Mutating a nanobody against a TonB family protein

The target is a TonB family protein from an unclassified Paraburkholderia: MNPSFDAALRAAVQSALRYPESARMAGVSGRTRVAFTYRDGAVSDVRVVVSSGVGQLDRAALAAVHDAAYPKPAPELAGKTLSKQLWVTFALDDAQ

The starting nanobody, numbered sequentially along its chain: EVQLVESGGGLVQAGGSLRLSCVASGITAFSEWIAWYRQPPGNERDWVATINRRGTYYADSVKGRFTVSRDNAKNTLYLQMNSLEPEDTATYYCWDRSNKIWGQGTLVTVSS

The predicted pose of the binder on its target:
Amino acid sequence: MNPSFDAALRAAVQSALRYPESARMAGVSGRTRVAFTYRDGAVSDVRVVVSSGVGQLDRAALAAVHDAAYPKPAPELAGKTLSKQLWVTFALDDAQ
Amino acid sequence: EVQLVESGGGLVQAGGSLRLSCVASGITAFSEWIAWYRQPPGNERDWVATINRRGTYYADSVKGRFTVSRDNAKNTLYLQMNSLEPEDTATYYCWDRSNKIWGQGTLVTVSS
Repeated sequence: MNPSFDAALRAAVQSALRYPESARMAGVSGRTRVAFTYRDGAVSDVRVVVSSGVGQLDRAALAAVHDAAYPKPAPELAGKTLSKQLWVTFALDDAQ
Repeated sequence: EVQLVESGGGLVQAGGSLRLSCVASGITAFSEWIAWYRQPPGNERDWVATINRRGTYYADSVKGRFTVSRDNAKNTLYLQMNSLEPEDTATYYCWDRSNKIWGQGTLVTVSS
């Protein structure tokens, strides 16, 4: 595990994450676990492995993984196929 | 205890109309933030409509056909559904943000 690289992947997904406005306003939260394949800055085989129970959240999580701007791999990872999973979390502000 | 009870579901032909009700009990004031969700057979719950202090909001698939409203004196939320289509077939739930509870659901079946 490369903590710096994994953190960069999570940051990229988080930057692309869009909380569905209808869910946010309704106070609906949760988390979706997404699996994908990473190779040379691109992802493939993006799928939900643990549903949030709310379709709009799951679709937003998949979109974030698809839309993220991933970093290029470190030289030792160039050309390699990596299997990744991460939680995409939809959390509400306490002030809401 | 707070409970939400939906009613008004049933079988209706395409093009028809139905009015769903969601009655809240166990609270002195109805929540300001209430939404309708629906769960089609074999799928997850998905958003339909919300009523809050700012107004009413609808999913694109139901805009112009569905209207959400409330009667504070009866502690009741309504969903008027017009021009129903087979894809509207689902169990409809109300959701109260303040209490973070779902109702039991009412089944709507739209036949072609």

All structures and binding effects here are computed predictions, not laboratory measurements.

Problem: Say I'm deciding whether to order the R53D variant. Is it predicted to bind better or worse than the starting design?

Solution: Far better. Neither residue at this CDR2 position steadily touches the target, so the effect is probably indirect. Binder R54 gains a salt bridge with target D94, perhaps helped by losing its positive neighbour, and binder W47 gains a backbone hydrogen bond to target Q56. Binder E44 also comes near the like-charged target D58. R53D becomes the incumbent, the design that new mutations build on and are judged against.

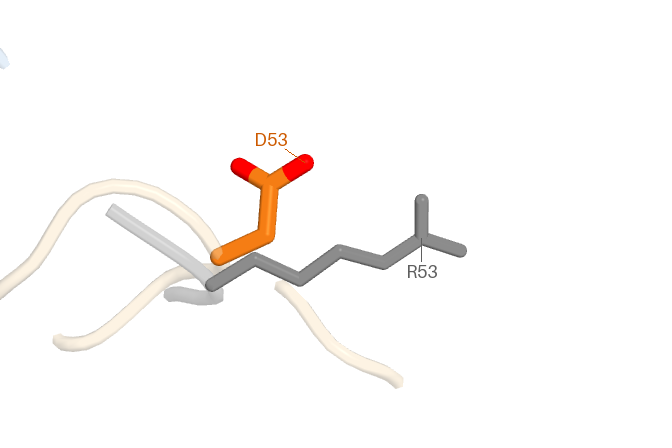
R53D, with the old side chain gray and the new one orange; target residues are blue in close-ups, but none is near enough here. The close-ups each come from a single predicted structure, whose polar contacts are dashed; the text follows the consensus of the predictions, so the two can differ.

Problem: Does Y57D, also in CDR2, improve predicted recognition of the target?

Solution: No, recognition worsens. The tyrosine lies against M25 and A26 on a target helix, while aspartate makes no lasting contact and the binder shifts. A short, charged side chain seems a poor match for this nonpolar patch.

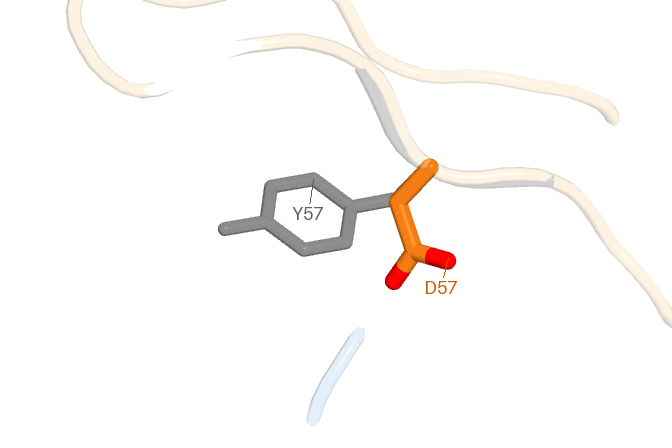
Y57D, with no target residue near enough to draw.

Problem: In what direction, if any, does Y57R move predicted binding?

Solution: Downward. Arginine gives up the packing on target M25 and A26, only grazes target E21, and the binder again shifts. Neither charge appears to replace the ring.

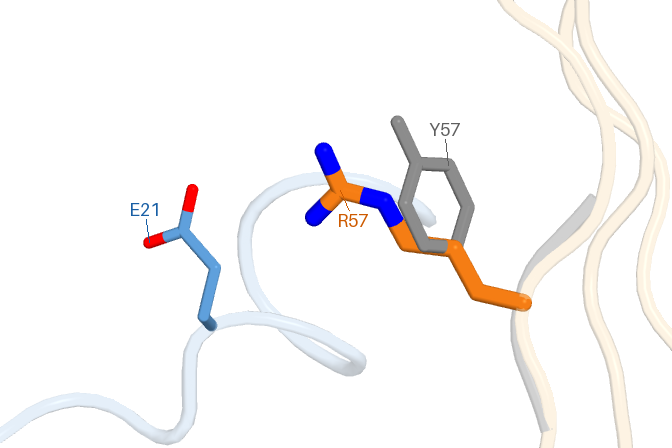
Y57R beside target E21.

Problem: Does Y57S make the modelled complex less stable?

Solution: Yes, much less, and the binder has no reliable placement. Serine keeps a hydroxyl but probably lacks the surface to cover target M25 and A26.

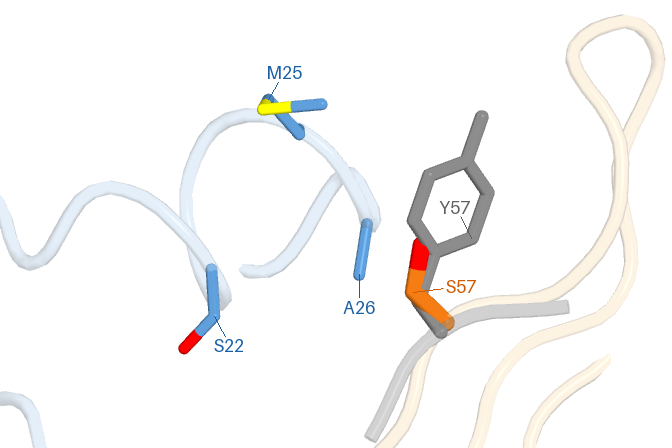
Y57S with target S22, M25 and A26.

Problem: Should I expect Y57I to bind better or worse than the incumbent?

Solution: Far worse, with no convincing bound arrangement. Isoleucine is nonpolar, so greasiness alone seems insufficient against target M25 and A26; tyrosine's reach or flat face may matter.

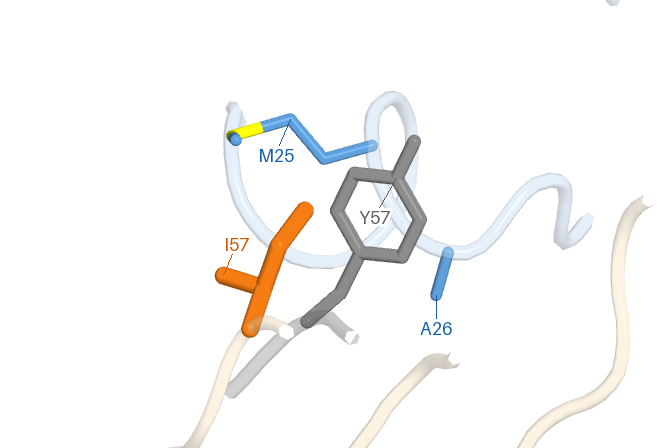
Y57I with target M25 and A26.

Problem: Does N52Q in CDR2 improve modelled recognition?

Solution: No, it worsens sharply. Asparagine brushes target A26, and the longer glutamine brushes both M25 and A26. Such light contacts do not explain the drop.

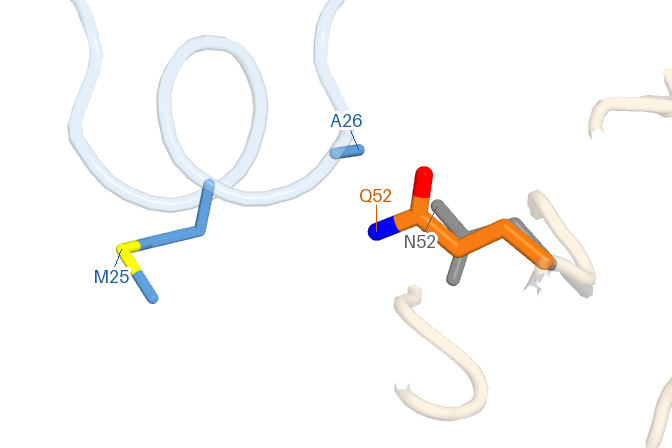
N52Q with target M25 and A26.

Problem: Which way, if at all, does T50S in CDR2 move computed binding?

Solution: Down. Threonine rests on target A26, while serine, a methyl group smaller, loses that contact. Binder W33 also leaves target G27. The methyl plausibly helps seat the binder on the helix.

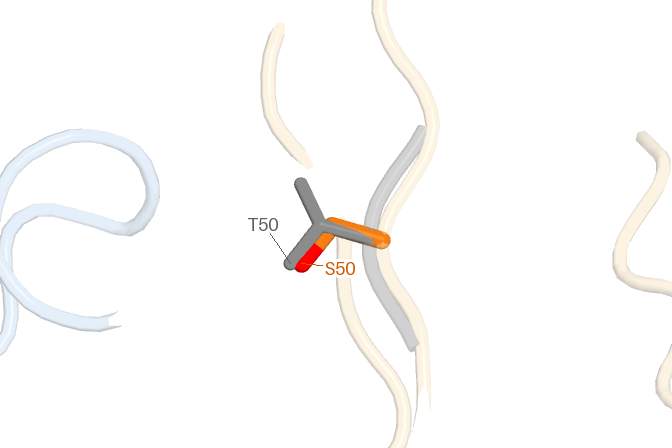
T50S, with no target residue close enough to show.

Problem: Is the association predicted to be less stable with Y57A?

Solution: Yes, by a wide margin, and no dependable pose emerges. Alanine removes the ring that covers target M25 and A26, again suggesting that it is an anchor.

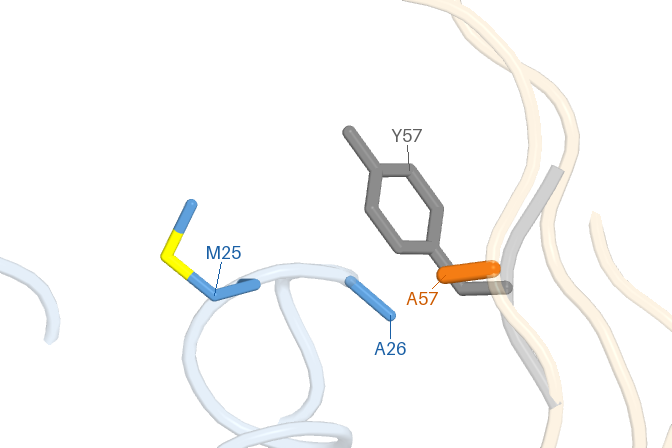
Y57A with target M25 and A26.

Problem: If I order T50M, should I expect better or worse binding than the incumbent's?

Solution: Neither, it's about the same. Methionine extends the packing from target A26 to S22 and M25. The binder shifts, its Y37 reaching target V28 and Q56 while its W33 trades target A26 and G27 for M25. Gains and losses may cancel, and T50 stays.

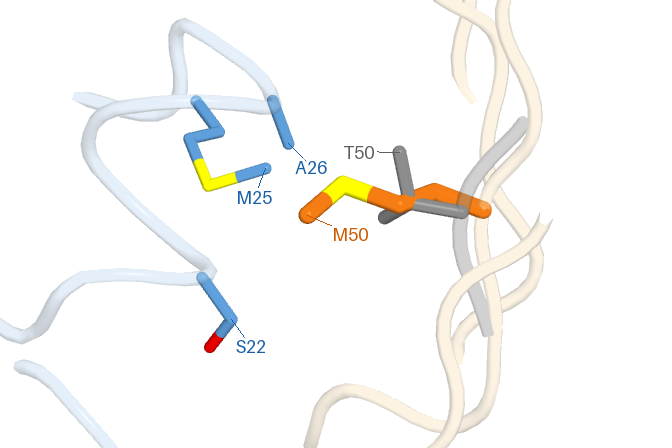
T50M with target S22, M25 and A26.

Problem: Does T50D improve predicted recognition?

Solution: No, recognition falls steeply, and the binder finds no credible position. Burying a carboxylate where threonine meets the nonpolar target A26 is likely costly.

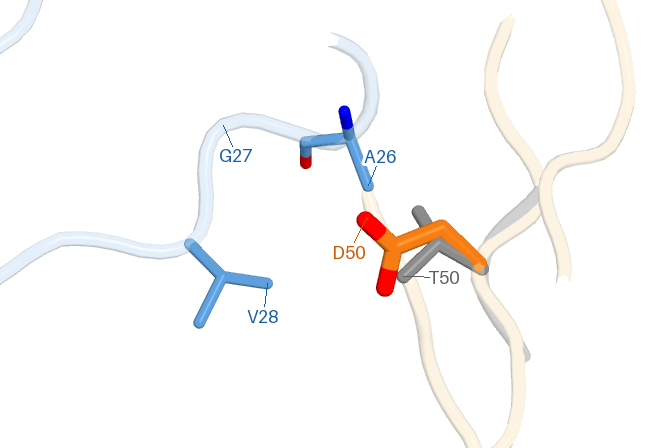
T50D with target A26, G27 and V28.

Problem: Where does Y57L take predicted binding?

Solution: Far downward, leaving the pose uncertain. Like isoleucine, leucine is hydrophobic but apparently cannot reproduce the ring's fit on target M25 and A26.

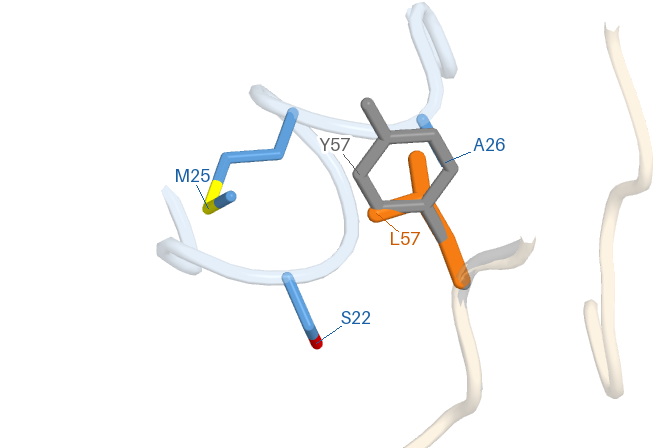
Y57L with target S22, M25 and A26.

Problem: Does T50Y destabilize the modelled complex?

Solution: Yes, it becomes less stable. Tyrosine meets target S22 and M25 instead of A26, and as the binder moves, its W33 loses its packing on target A26 and G27. Since flexible methionine is tolerated here, the rigid ring may be the difficulty.

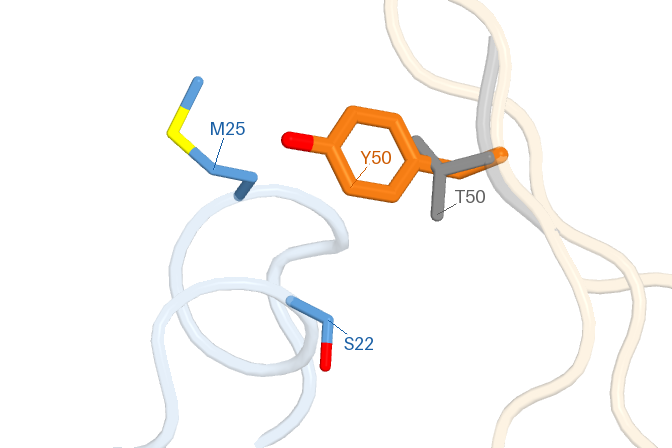
T50Y with target S22 and M25.

Problem: Is R54Y, in CDR2, expected to bind better or worse than the incumbent?

Solution: Far worse, with no trustworthy pose. Neutral tyrosine cannot keep arginine's salt bridge to target D94, a likely cause.

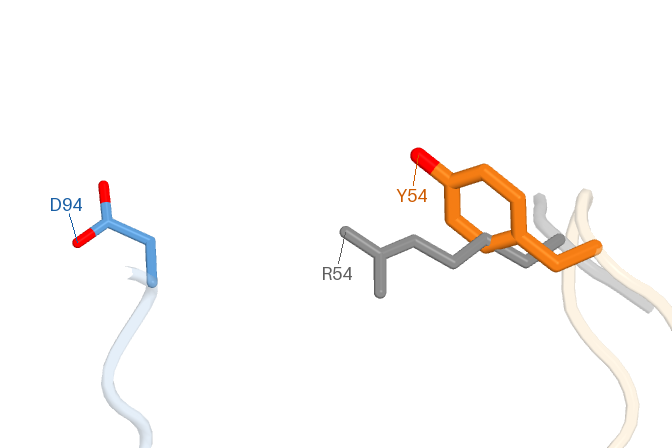
R54Y beside target D94.

Problem: Does N52Y give better computed recognition?

Solution: No, much worse, and the binder's placement becomes unclear. Asparagine hardly touches target A26, yet both larger replacements do badly, so space may be tight or N52 may shape the loop.

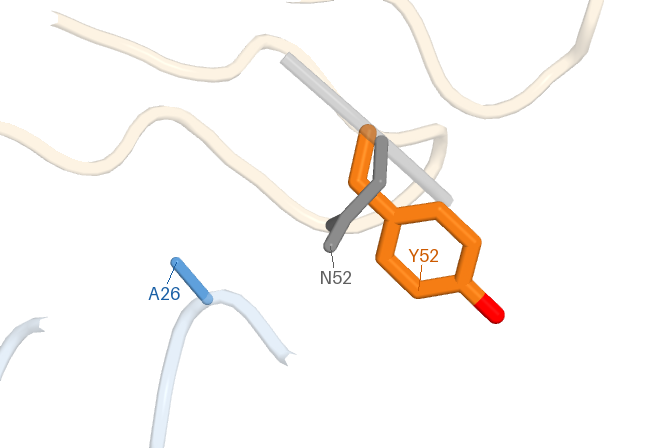
N52Y beside target A26.

Problem: In what direction, if any, does A59N in CDR2 move predicted binding?

Solution: Steeply downward, with no well-defined complex. Alanine just skims target S22 and Q56, and a larger, polar side chain may crowd that gap.

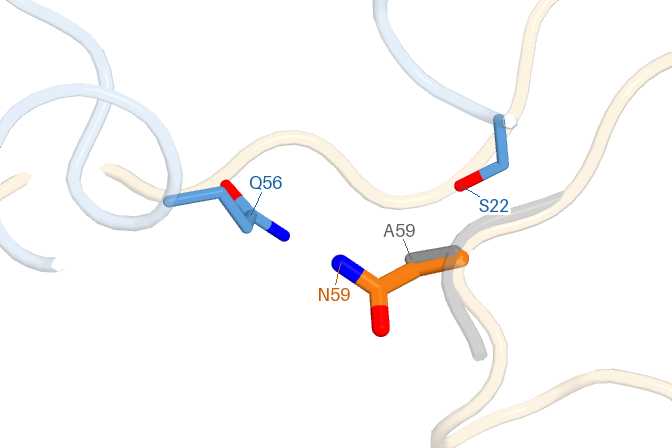
A59N with target S22 and Q56.

Problem: Does R54S make the predicted association less stable?

Solution: Yes, far less, and again no pose is convincing. Small serine fares badly just as bulky tyrosine does, which points to the lost charge pairing with target D94.

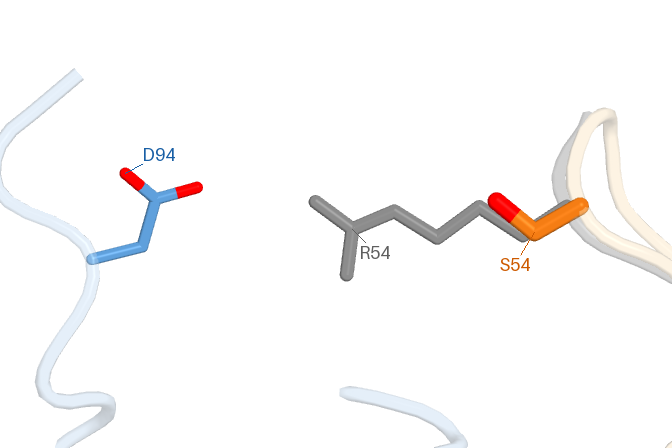
R54S beside target D94.

Problem: I'm weighing W33T, in CDR1. Is it predicted to bind better or worse than the incumbent?

Solution: Better. Tryptophan packs against target A26 and G27 and hydrogen bonds to the A26 backbone, whereas threonine only brushes M25 and A26. The binder resettles: its Y37 packs on target V28 and hydrogen bonds to Q56, and its E44 moves away from the like-charged target D58 and meets S51. Removing bulk may allow a better seat, though those Y37 contacts also appear in losing variants and cannot be the whole reason. W33T joins R53D in the incumbent.

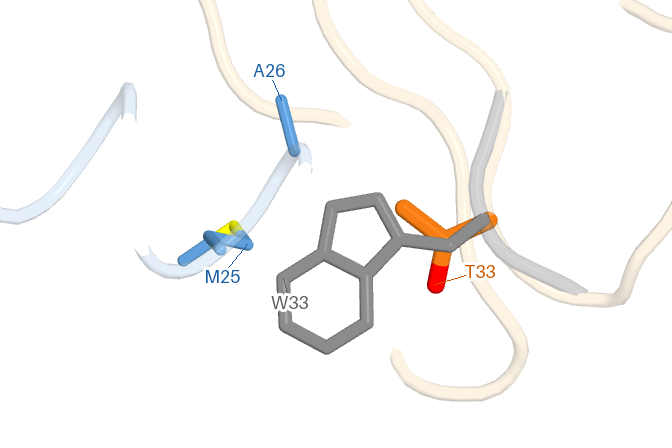
W33T with target M25 and A26.

Problem: Does T33F improve modelled recognition?

Solution: No, it worsens greatly, with no reliable pose. Phenylalanine restores bulk near target M25 and A26 without tryptophan's hydrogen bond donor, which may explain why it fares so poorly.

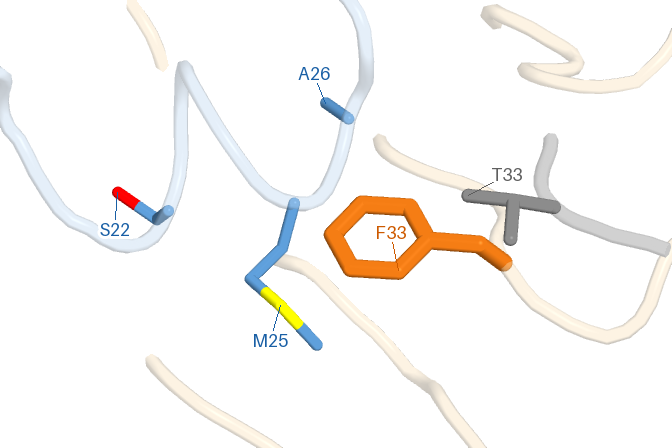
T33F with target S22, M25 and A26.

Problem: With T33 now in place, which way does Y57L move predicted binding?

Solution: Sharply down. In this round leucine does pack on target M25, as tyrosine does, but binder T50 loses its own contact with M25. Touching the same residue is apparently no guarantee of the same fit.

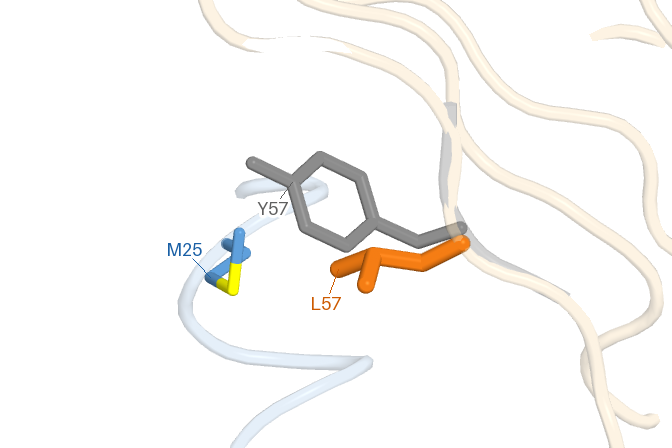
Y57L beside target M25.

The best design carries R53D and W33T. It is predicted to bind far better than the start, with moderate confidence in its interface: EVQLVESGGGLVQAGGSLRLSCVASGITAFSETIAWYRQPPGNERDWVATINDRGTYYADSVKGRFTVSRDNAKNTLYLQMNSLEPEDTATYYCWDRSNKIWGQGTLVTVSS

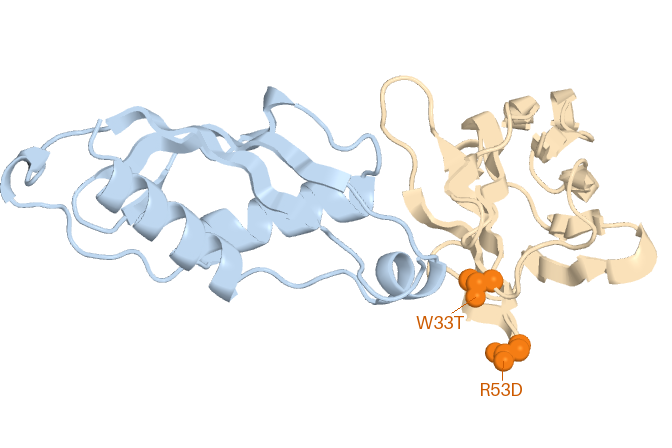
The final complex, target pale blue and binder pale orange, with the mutated side chains as orange spheres.

The predictions favor a binder that covers the target's helix from S22 to A26 and the loop just after it. Binder W47 lies on target S22, and T50 and Y57 on target M25. In CDR3, W95 and R97 pack on target A26 and G27 and hydrogen bond to the backbone of A26 and M25 respectively. Binder Y37, W95 and W102 cover target V28.

The framework also holds the target's S51 to R59 stretch. Binder E44 packs there, R45 pairs backbone to backbone with target G53 and G55, Y37 hydrogen bonds to target Q56, and D46 forms a salt bridge with target R59. These framework and CDR3 residues go unmutated, so their preferences are untested.

Among the binder positions tried, the predictions favor tyrosine at 57, threonine or methionine at 50, small threonine over an aromatic at 33, and aspartate over arginine at 53. They also favor keeping R54, although its salt bridge to target D94 is not among the final contacts. They disfavor enlarging N52 or A59, putting charge at 50 or 57, shrinking or aromatizing T50, and trading the Y57 ring for a small or branched side chain.